# Side-chain replacements in a minibinder against a Rhodococcus SUKH-4 immunity protein

The target was the SUKH-4 immunity protein of a toxin-antitoxin system from Rhodococcus.

Target sequence: MGFSLIFVRVHGDEQRDADRDAVAAFLETRGLRAAGSAGRGSLLVDADGQALSFDGHWTDLHLDPLDQEEPLSGGIDHASLSDEETTFIYELCVAAGFLIANLQGNPTYLVPGANHAPEDVPDQEDIDWVNSAAELRQALAGNFDDFRAWRDRVVAQYADGRADRE

Starting minibinder sequence: MTSYERMQLRIFISFLQVNGFYEIVASKFSTDEELDRVIERFILKMSREGKLNLSFMGLFFEFQKFVASL

A model of the two together, with the target as the first chain:
């Protein structure tokens, strides 16, 4: 089961690239790199090739290769929302110029450090504006159980549809 | 597709995948490539209708209707 976030920079109706020099500096300062793969997105790893660990739990935080032609994005598929993990996400997104798409919704978008103008964010009514890791964590708190209940209902609906065939 | 539409396509595919919906819906199509093209057509439809700002649960509801209409 995953609490999923996607990191992107936007401007109006287009994706804009991250600040790649700032991302490179962010990773270098922390001894991190994106471990390349054949697909999109690369797991962030330390110098030994090990995934990041926050509060004793490894993470699947990923970032597109800094040498790709397309605008950079990143994400995490199984966020724990611990203090350490949330701090890392906040700082990375501020450095890169990313906003956060919260795939669970409520809110749908989070804008850290006022790094986007309101008119550039897709859903102005469902945006939280956060200026610290603590505010980011608070904005994400409390909506996961509702999302999980909704997802379980959808899965059950598909299962009932298959059972009706007999 | 615009860069924004391509970003939204990627995000929605990720949403379907991480929640197990992609695999369920894929059973209705011959190949994953066919499903990916259907999702692309859906995203383009939502873009033309000004609906890309829906929540991901709202987009999924529209996607279910879109697939059912094929």
């Amino acid at each position: 089961m995953g609490f999923s976030l996607i990191f992107v920079r936007v401007h109006g109706d287009e994706q804009r690239d991250a600040d790649r020099d700032a991302v490179a500096a962010f990773l270098e300062t922390r001894g991190l790199r994106a471990a390349g793969s054949a697909g999109r997105g690369s797991l962030l790893v330390d110098a030994d090739g090990q995934a990041l660990s926050f509060d004793g739990h490894w993470t699947d935080l990923h970032l597109d290769p800094l040498d790709q032609e397309e605008p950079l994005s990143g994400g995490i598929d199984h966020a724990s929302l611990s203090d350490e993990e949330t701090t890392f996400i906040y700082e990375l997104c501020v450095a890169a110029g990313f906003l956060i798409a919260n795939l669970q919704g409520n809110p749908t978008y989070l804008v850290p450090g006022a790094n986007h103008a309101p008119e550039d964010v897709p859903d102005q009514e469902d945006i939280d504006w956060v200026n610290s890791a603590a505010e980011l964590r608070q904005a994400l708190a409390g909506n996961f159980d509702d999302f999980r209940a909704w997802r379980d209902r959808v899965v059950a609906q598909y299962a009932d549809g298959r059972a009706d065939r007999e | 597709m615009t860069s924004y539409e391509r970003m939204q396509l990627r995000i929605f595919i990720s949403f379907l995948q991480v929640n197990g919906f992609y695999e369920i819906v894929a059973s209705k199509f011959s190949t994953d490539e066919e499903l990916d093209r259907v999702i692309e057509r859906f995203i383009l439809k939502m873009s033309r209708e000004g609906k890309l700002n829906l929540s991901f649960m709202g987009l999924f509801f529209e996607f279910q209707k879109f697939v059912a209409s094929l």

All structures and outcomes described here were computed, and none rests on a binding measurement.

## Phe60Tyr

Phe60, in helix 4 of the binder, lay against target residues Trp150, Val154 and Tyr158. Its replacement with tyrosine added a hydroxyl to the ring. Predicted binding was essentially unchanged, and the starting sequence remained the working design.

The tyrosine kept only the Val154 contact. Elsewhere, binder Phe56 lost target Asn102, while binder Ser14 gained a hydrogen bond to target Arg40. These shifts may have offset one another.

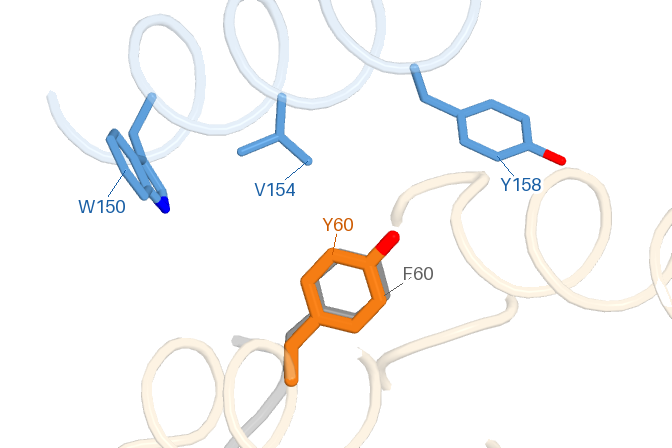
Phe60Tyr, with the old side chain in gray, the new one in orange, and target Trp150, Val154 and Tyr158 in blue. The close-ups each come from a single predicted structure, whose polar contacts are dashed; the text counts only contacts that most of the models share.

## Phe21Tyr

In binder helix 2, Phe21 rested on target Trp150, Arg151 and Val154. The candidate with tyrosine here scored below the working design and was set aside. The model could not place it reliably, so the cause was uncertain, although a hydroxyl may have been hard to accommodate among these side chains.

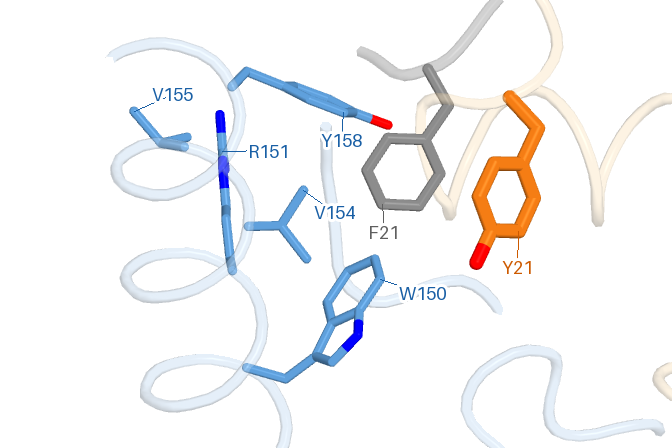
Phe21Tyr beside target Trp150, Arg151, Val154, Val155 and Tyr158.

## Met7His

Histidine replaced Met7 of binder helix 1, which had touched target Val8, Val10 and Gln15. By the model, this candidate was less likely to bind, and it was dropped. No dependable bound structure emerged. A rigid, polar ring was plausibly a poorer partner for the valines than flexible, nonpolar methionine.

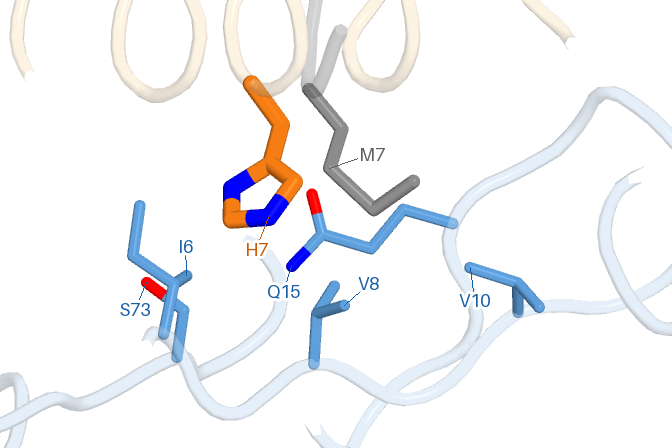
Met7His with target Ile6, Val8, Val10, Gln15 and Ser73.

## Phe56Pro

Phe56, in binder helix 4, contacted target Asn102, Leu103 and Thr108. Replacing it with proline was predicted to weaken binding, so phenylalanine stayed. The candidate's position on the target was uncertain. Proline removes both the aromatic ring and a backbone hydrogen-bond donor used in helices, and either loss could have mattered.

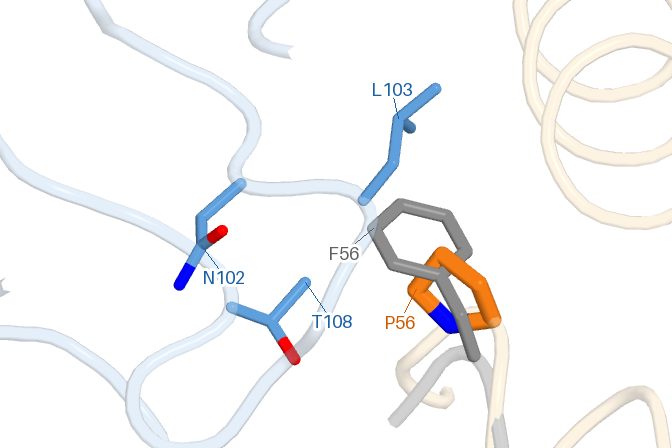
Phe56Pro near target Asn102, Leu103 and Thr108.

## Phe56Ile

The same binder phenylalanine, next to target Asn102, Leu103 and Thr108, was changed to isoleucine. Predicted binding was greatly reduced, and the replacement was rejected. The model again gave no trustworthy arrangement of the complex. Since isoleucine is also hydrophobic, the result suggested that the site depended on the ring's flat shape or reach.

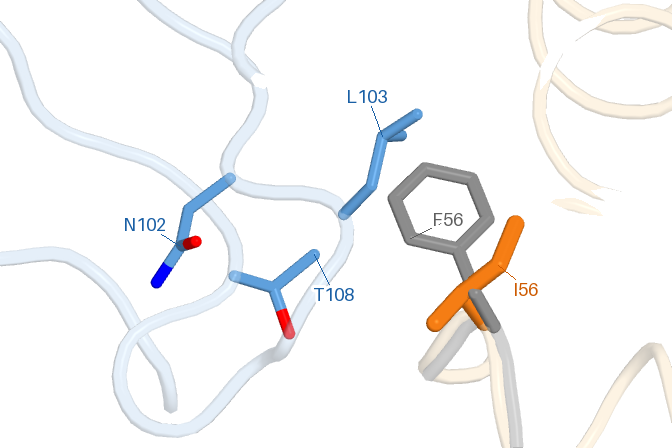
Phe56Ile, superimposed on the working design's pose, with target Asn102, Leu103 and Thr108.

## Met57Lys

Met57 of binder helix 4, which leaned on target Phe147 and Trp150, was replaced with lysine. The candidate was predicted to bind more tightly and became the working design.

Lys57 touched only Trp150 in this structure, and binder Phe60 lost target Tyr158, so the contacts did not explain the gain. Lysine can lay its hydrocarbon stem along an aromatic ring while keeping its charged tip in water. Its positive charge may also have suited a target rich in acidic residues.

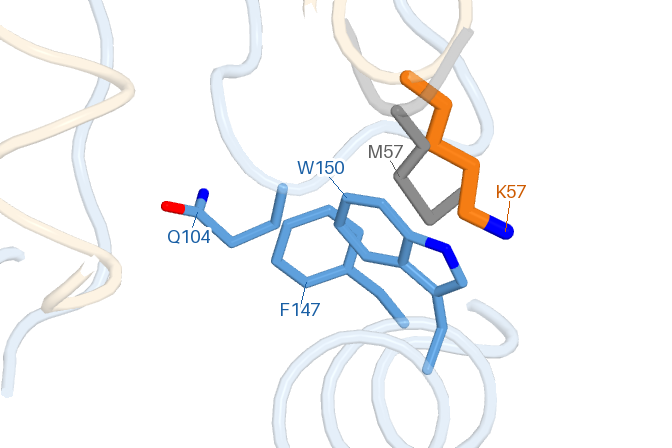
Met57Lys alongside target Gln104, Phe147 and Trp150.

## Phe56Glu

With Lys57 in place, binder Phe56 lay against target Leu103 and Thr108. A candidate carrying glutamate instead scored far below the working design and was discarded. Its binding geometry could not be established. Putting a carboxylate beside leucine would probably cost hydration as well as the packing that the ring had supplied.

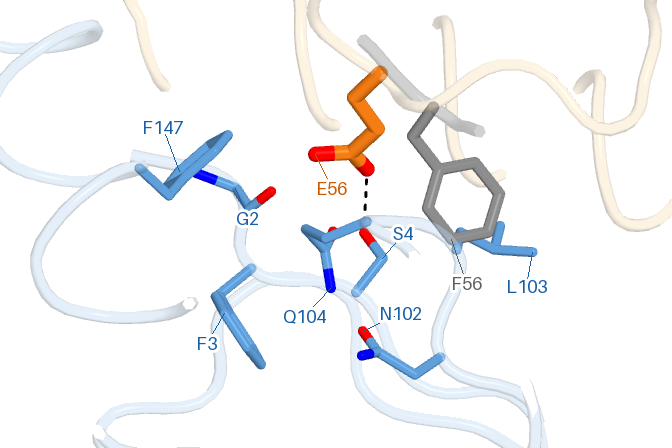
Phe56Glu amid target residues including Asn102, Leu103, Gln104 and Phe147.

## Phe21Leu

Binder Phe21 now touched Trp150, Arg151, Val154 and Val155 on a target helix. When leucine took its place, predicted binding improved, and the replacement joined Lys57 in the working design.

Leu21 itself contacted only Trp150. However, the backbone of binder Asn19 gained a hydrogen bond to target Arg151, and binder Phe60 regained target Tyr158. A smaller side chain may have let its neighbors settle against the helix, which would also fit the poorer result with the larger tyrosine.

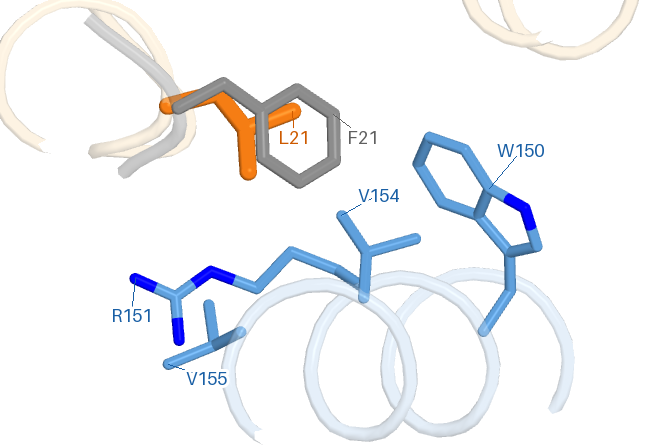
Phe21Leu with target Trp150, Arg151, Val154 and Val155.

## Lys57Met

In the updated working design, binder Lys57 reached both Phe147 and Trp150 of the target. Restoring methionine reduced predicted binding, and lysine was retained. Methionine touched the same rings, so the difference probably lay in something other than packing, such as charge or solvation. The preference for lysine thus held with either phenylalanine or leucine at binder position 21.

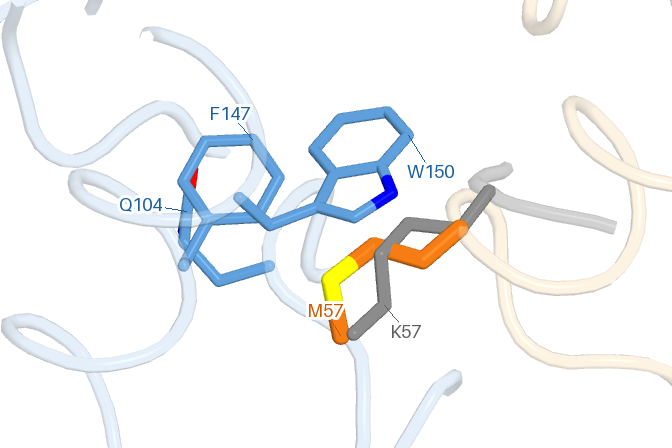
Lys57Met near target Gln104, Phe147 and Trp150.

## Lys57Val

Valine was substituted for binder Lys57, beside target Phe147 and Trp150. This candidate was predicted to bind more weakly and was not kept. Valine maintained contact with both rings, but the hydrogen bond from the binder's Asn19 backbone to target Arg151 disappeared. Loss of the charge may have been compounded by valine's poor fit in helices.

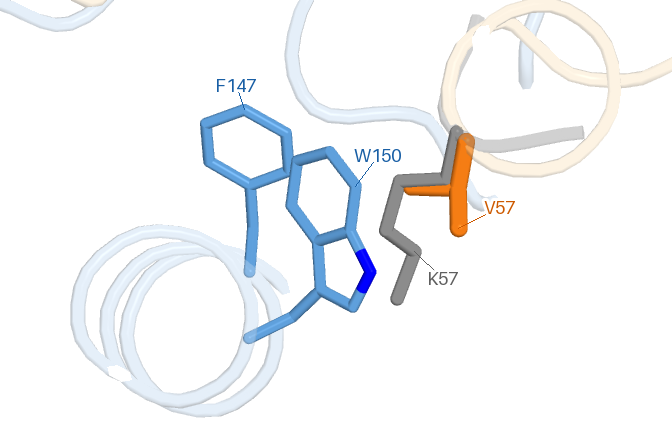
Lys57Val beside target Phe147 and Trp150.

## Lys57His

Binder Lys57, with its contacts to target Phe147 and Trp150, was next exchanged for histidine. The model rated the candidate less likely to bind, and lysine stayed.

His57 touched Trp150 alone. Binder Ile11 gained a contact with target Ala101, binder Val18 met target Leu103, and binder Asn19 formed a hydrogen bond to that leucine's backbone, but these additions evidently did not compensate. Histidine is mostly uncharged at neutral pH, so this result too was consistent with a preference for positive charge.

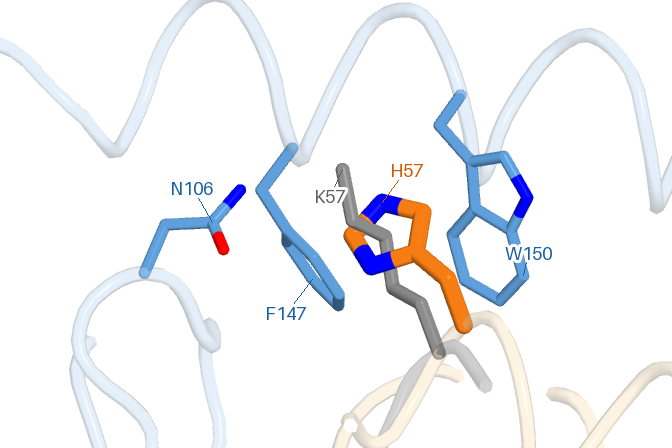
Lys57His with target Asn106, Phe147 and Trp150.

## Phe60Trp

Tryptophan enlarged the ring at binder position 60, where phenylalanine met target Trp150, Val154 and Tyr158. The replacement was predicted to weaken binding sharply and was rejected.

Trp60 kept the same partners, yet binder Lys57 lost target Phe147, and the backbone of binder Asn19 lost its hydrogen bond to target Arg151. The bulkier ring may have pushed neighboring parts of the interface apart.

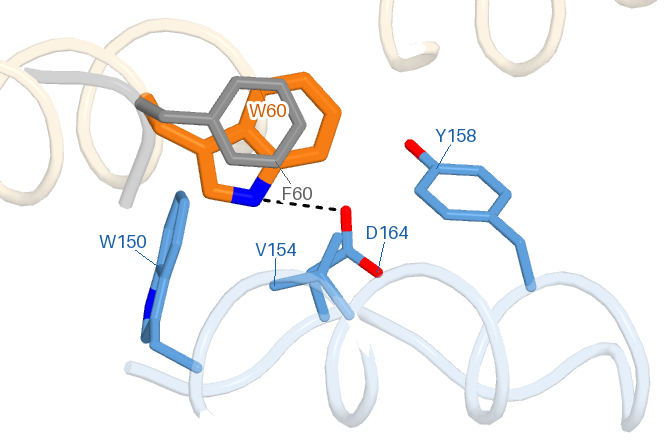
Phe60Trp among target Trp150, Val154, Tyr158 and Asp164.

## Phe56Met

At this stage binder Phe56 sat against target Ala101, Asn102, Leu103 and Thr108. With methionine there, the candidate scored below the working design and was set aside. Met56 only grazed target Thr108 and Tyr109. Together with the proline, isoleucine and glutamate results, this suggested that the patch needed a broad aromatic face that even a flexible hydrophobic chain could not mimic.

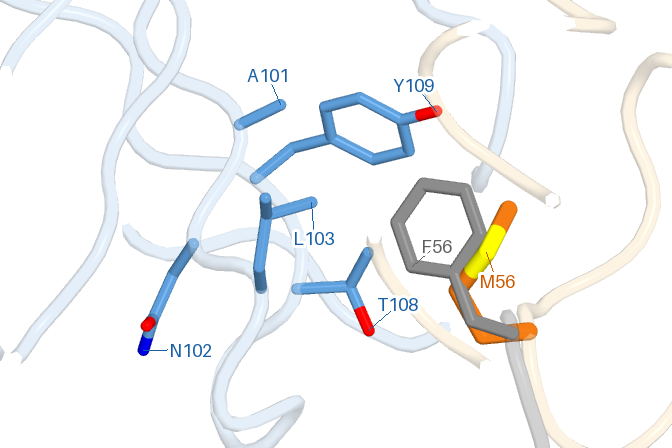
Phe56Met with target Ala101, Asn102, Leu103, Thr108 and Tyr109.

## Arg10Leu

Arg10, in binder helix 1, made a hydrogen bond to target Gln15. Predicted binding was reduced when leucine replaced it, so arginine was kept. Leu10 found no lasting partner on the target, probably because it was shorter and had no polar group to offer the glutamine.

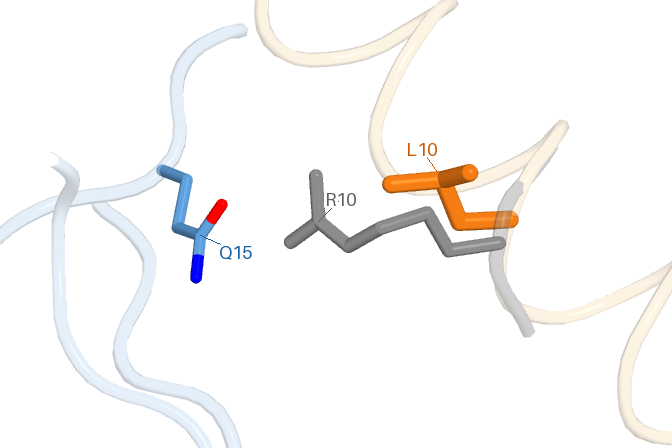
Arg10Leu and target Gln15.

## Lys28Tyr

Lys28 of binder helix 2, which lay along target Tyr158, was changed to tyrosine. The candidate scored about level with the working design and was not carried forward. Tyr28 kept Tyr158 and added target Arg162, while binder Ser3 gained a hydrogen bond to target Glu14. The extra contacts brought no clear predicted benefit.

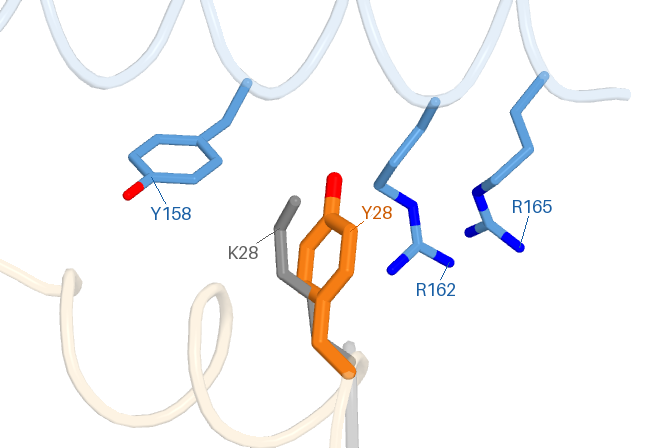
Lys28Tyr near target Tyr158, Arg162 and Arg165.

## Ile11Val

In binder helix 1, Ile11 pressed against target Ile6. Shortening it by one carbon to valine gave a candidate predicted to bind more weakly, and isoleucine remained. Val11 made only glancing contact with target Ile6 and Leu103, suggesting that the extra carbon was needed to reach this hydrophobic surface.

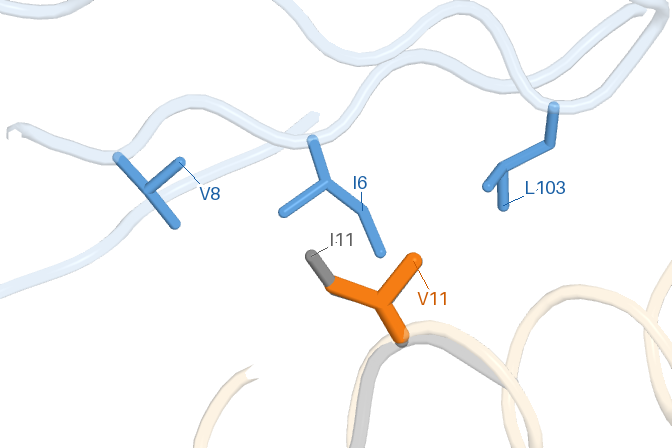
Ile11Val beside target Ile6, Val8 and Leu103.

## Asn19Leu

Asn19, in binder helix 1, touched target Phe147 and formed a hydrogen bond through its own backbone to target Arg151. Leucine at this position was predicted to strengthen binding and entered the working design.

Leu19 preserved both interactions and also packed against target Trp150 and Arg151. The gain could have come from that packing, from removing a polar amide next to an aromatic surface, or from both.

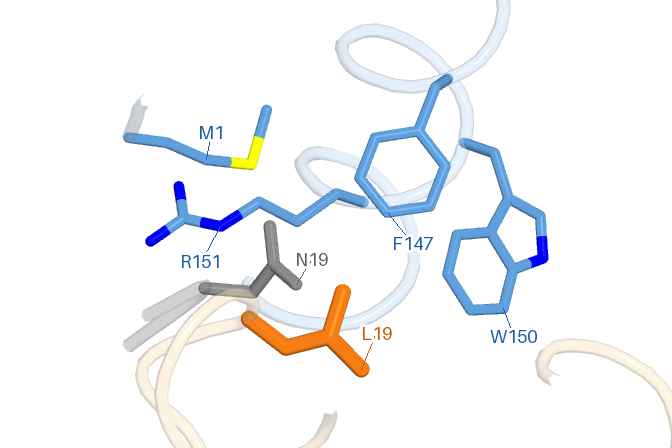
Asn19Leu with target Met1, Phe147, Trp150 and Arg151.

## Leu19Ser

Binder Leu19, which contacted target Phe147, Trp150 and Arg151, was in turn replaced with serine. This candidate scored above the working design and succeeded it.

Ser19 retained only the Phe147 contact and the backbone hydrogen bond to Arg151. Meanwhile, binder Arg10 regained its hydrogen bond to target Gln15, and binder Leu21 regained target Trp150. Since both leucine and serine outscored asparagine, neither size nor hydrophobicity alone explained the order. The amide may have been a poor fit, with serine also leaving more room for Leu21.

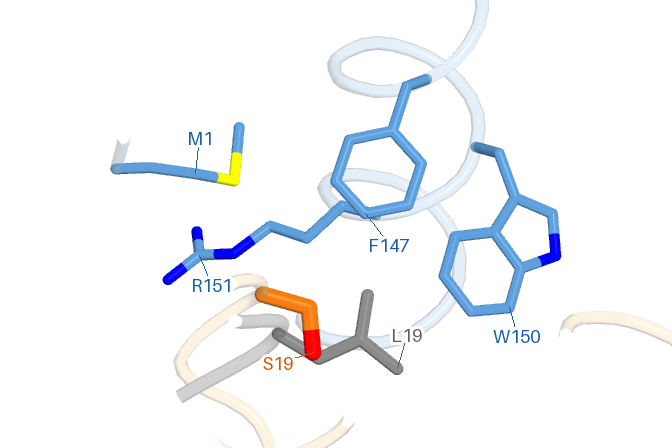
Leu19Ser with target Met1, Phe147, Trp150 and Arg151.

## The resulting design

The Leu19Ser candidate was the best overall. It differed from the starting sequence by Asn19Ser, Phe21Leu and Met57Lys, scored far above it, and had a confidently predicted interface.

Final minibinder sequence: MTSYERMQLRIFISFLQVSGLYEIVASKFSTDEELDRVIERFILKMSREGKLNLSFKGLFFEFQKFVASL

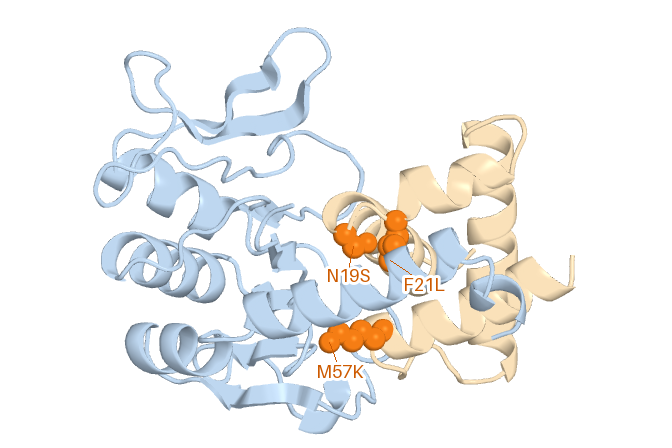
The whole final complex, with the target in pale blue, the binder in pale orange, and side chains that differ from the start as orange spheres.

## What the predictions favored for this target

The predictions favored a largely hydrophobic interface covering two target surfaces. On the strands and loops around target Ile6, Val8 and Leu103, they preferred binder residues of particular reach and shape: methionine over histidine at position 7, isoleucine over valine at 11, and phenylalanine over every alternative tried at 56. Nearby, binder position 10 was better served by arginine, which could hydrogen-bond to target Gln15, than by leucine.

Against the target helix bearing Phe147, Trp150, Val154 and Tyr158, restrained bulk was favored. The preferred binder residues were a small serine at 19, with its backbone bonded to target Arg151, an aliphatic leucine at 21, a long, positively charged lysine at 57, and phenylalanine at 60. Tyrosine was tolerated at 60 and 28 without clear benefit. Binder Phe15 bridged the two surfaces through target Leu103, Phe147 and Trp150, although it was never varied.

The predictions argued most strongly against isoleucine or glutamate at binder position 56 and tryptophan at 60. They also disfavored aromatic rings at 21 and the uncharged residues tried at 57. Additional contacts were an unreliable guide: at positions 19 and 21, the best-scoring side chains were the smallest tried, and they appeared to leave their neighbors room to engage the target.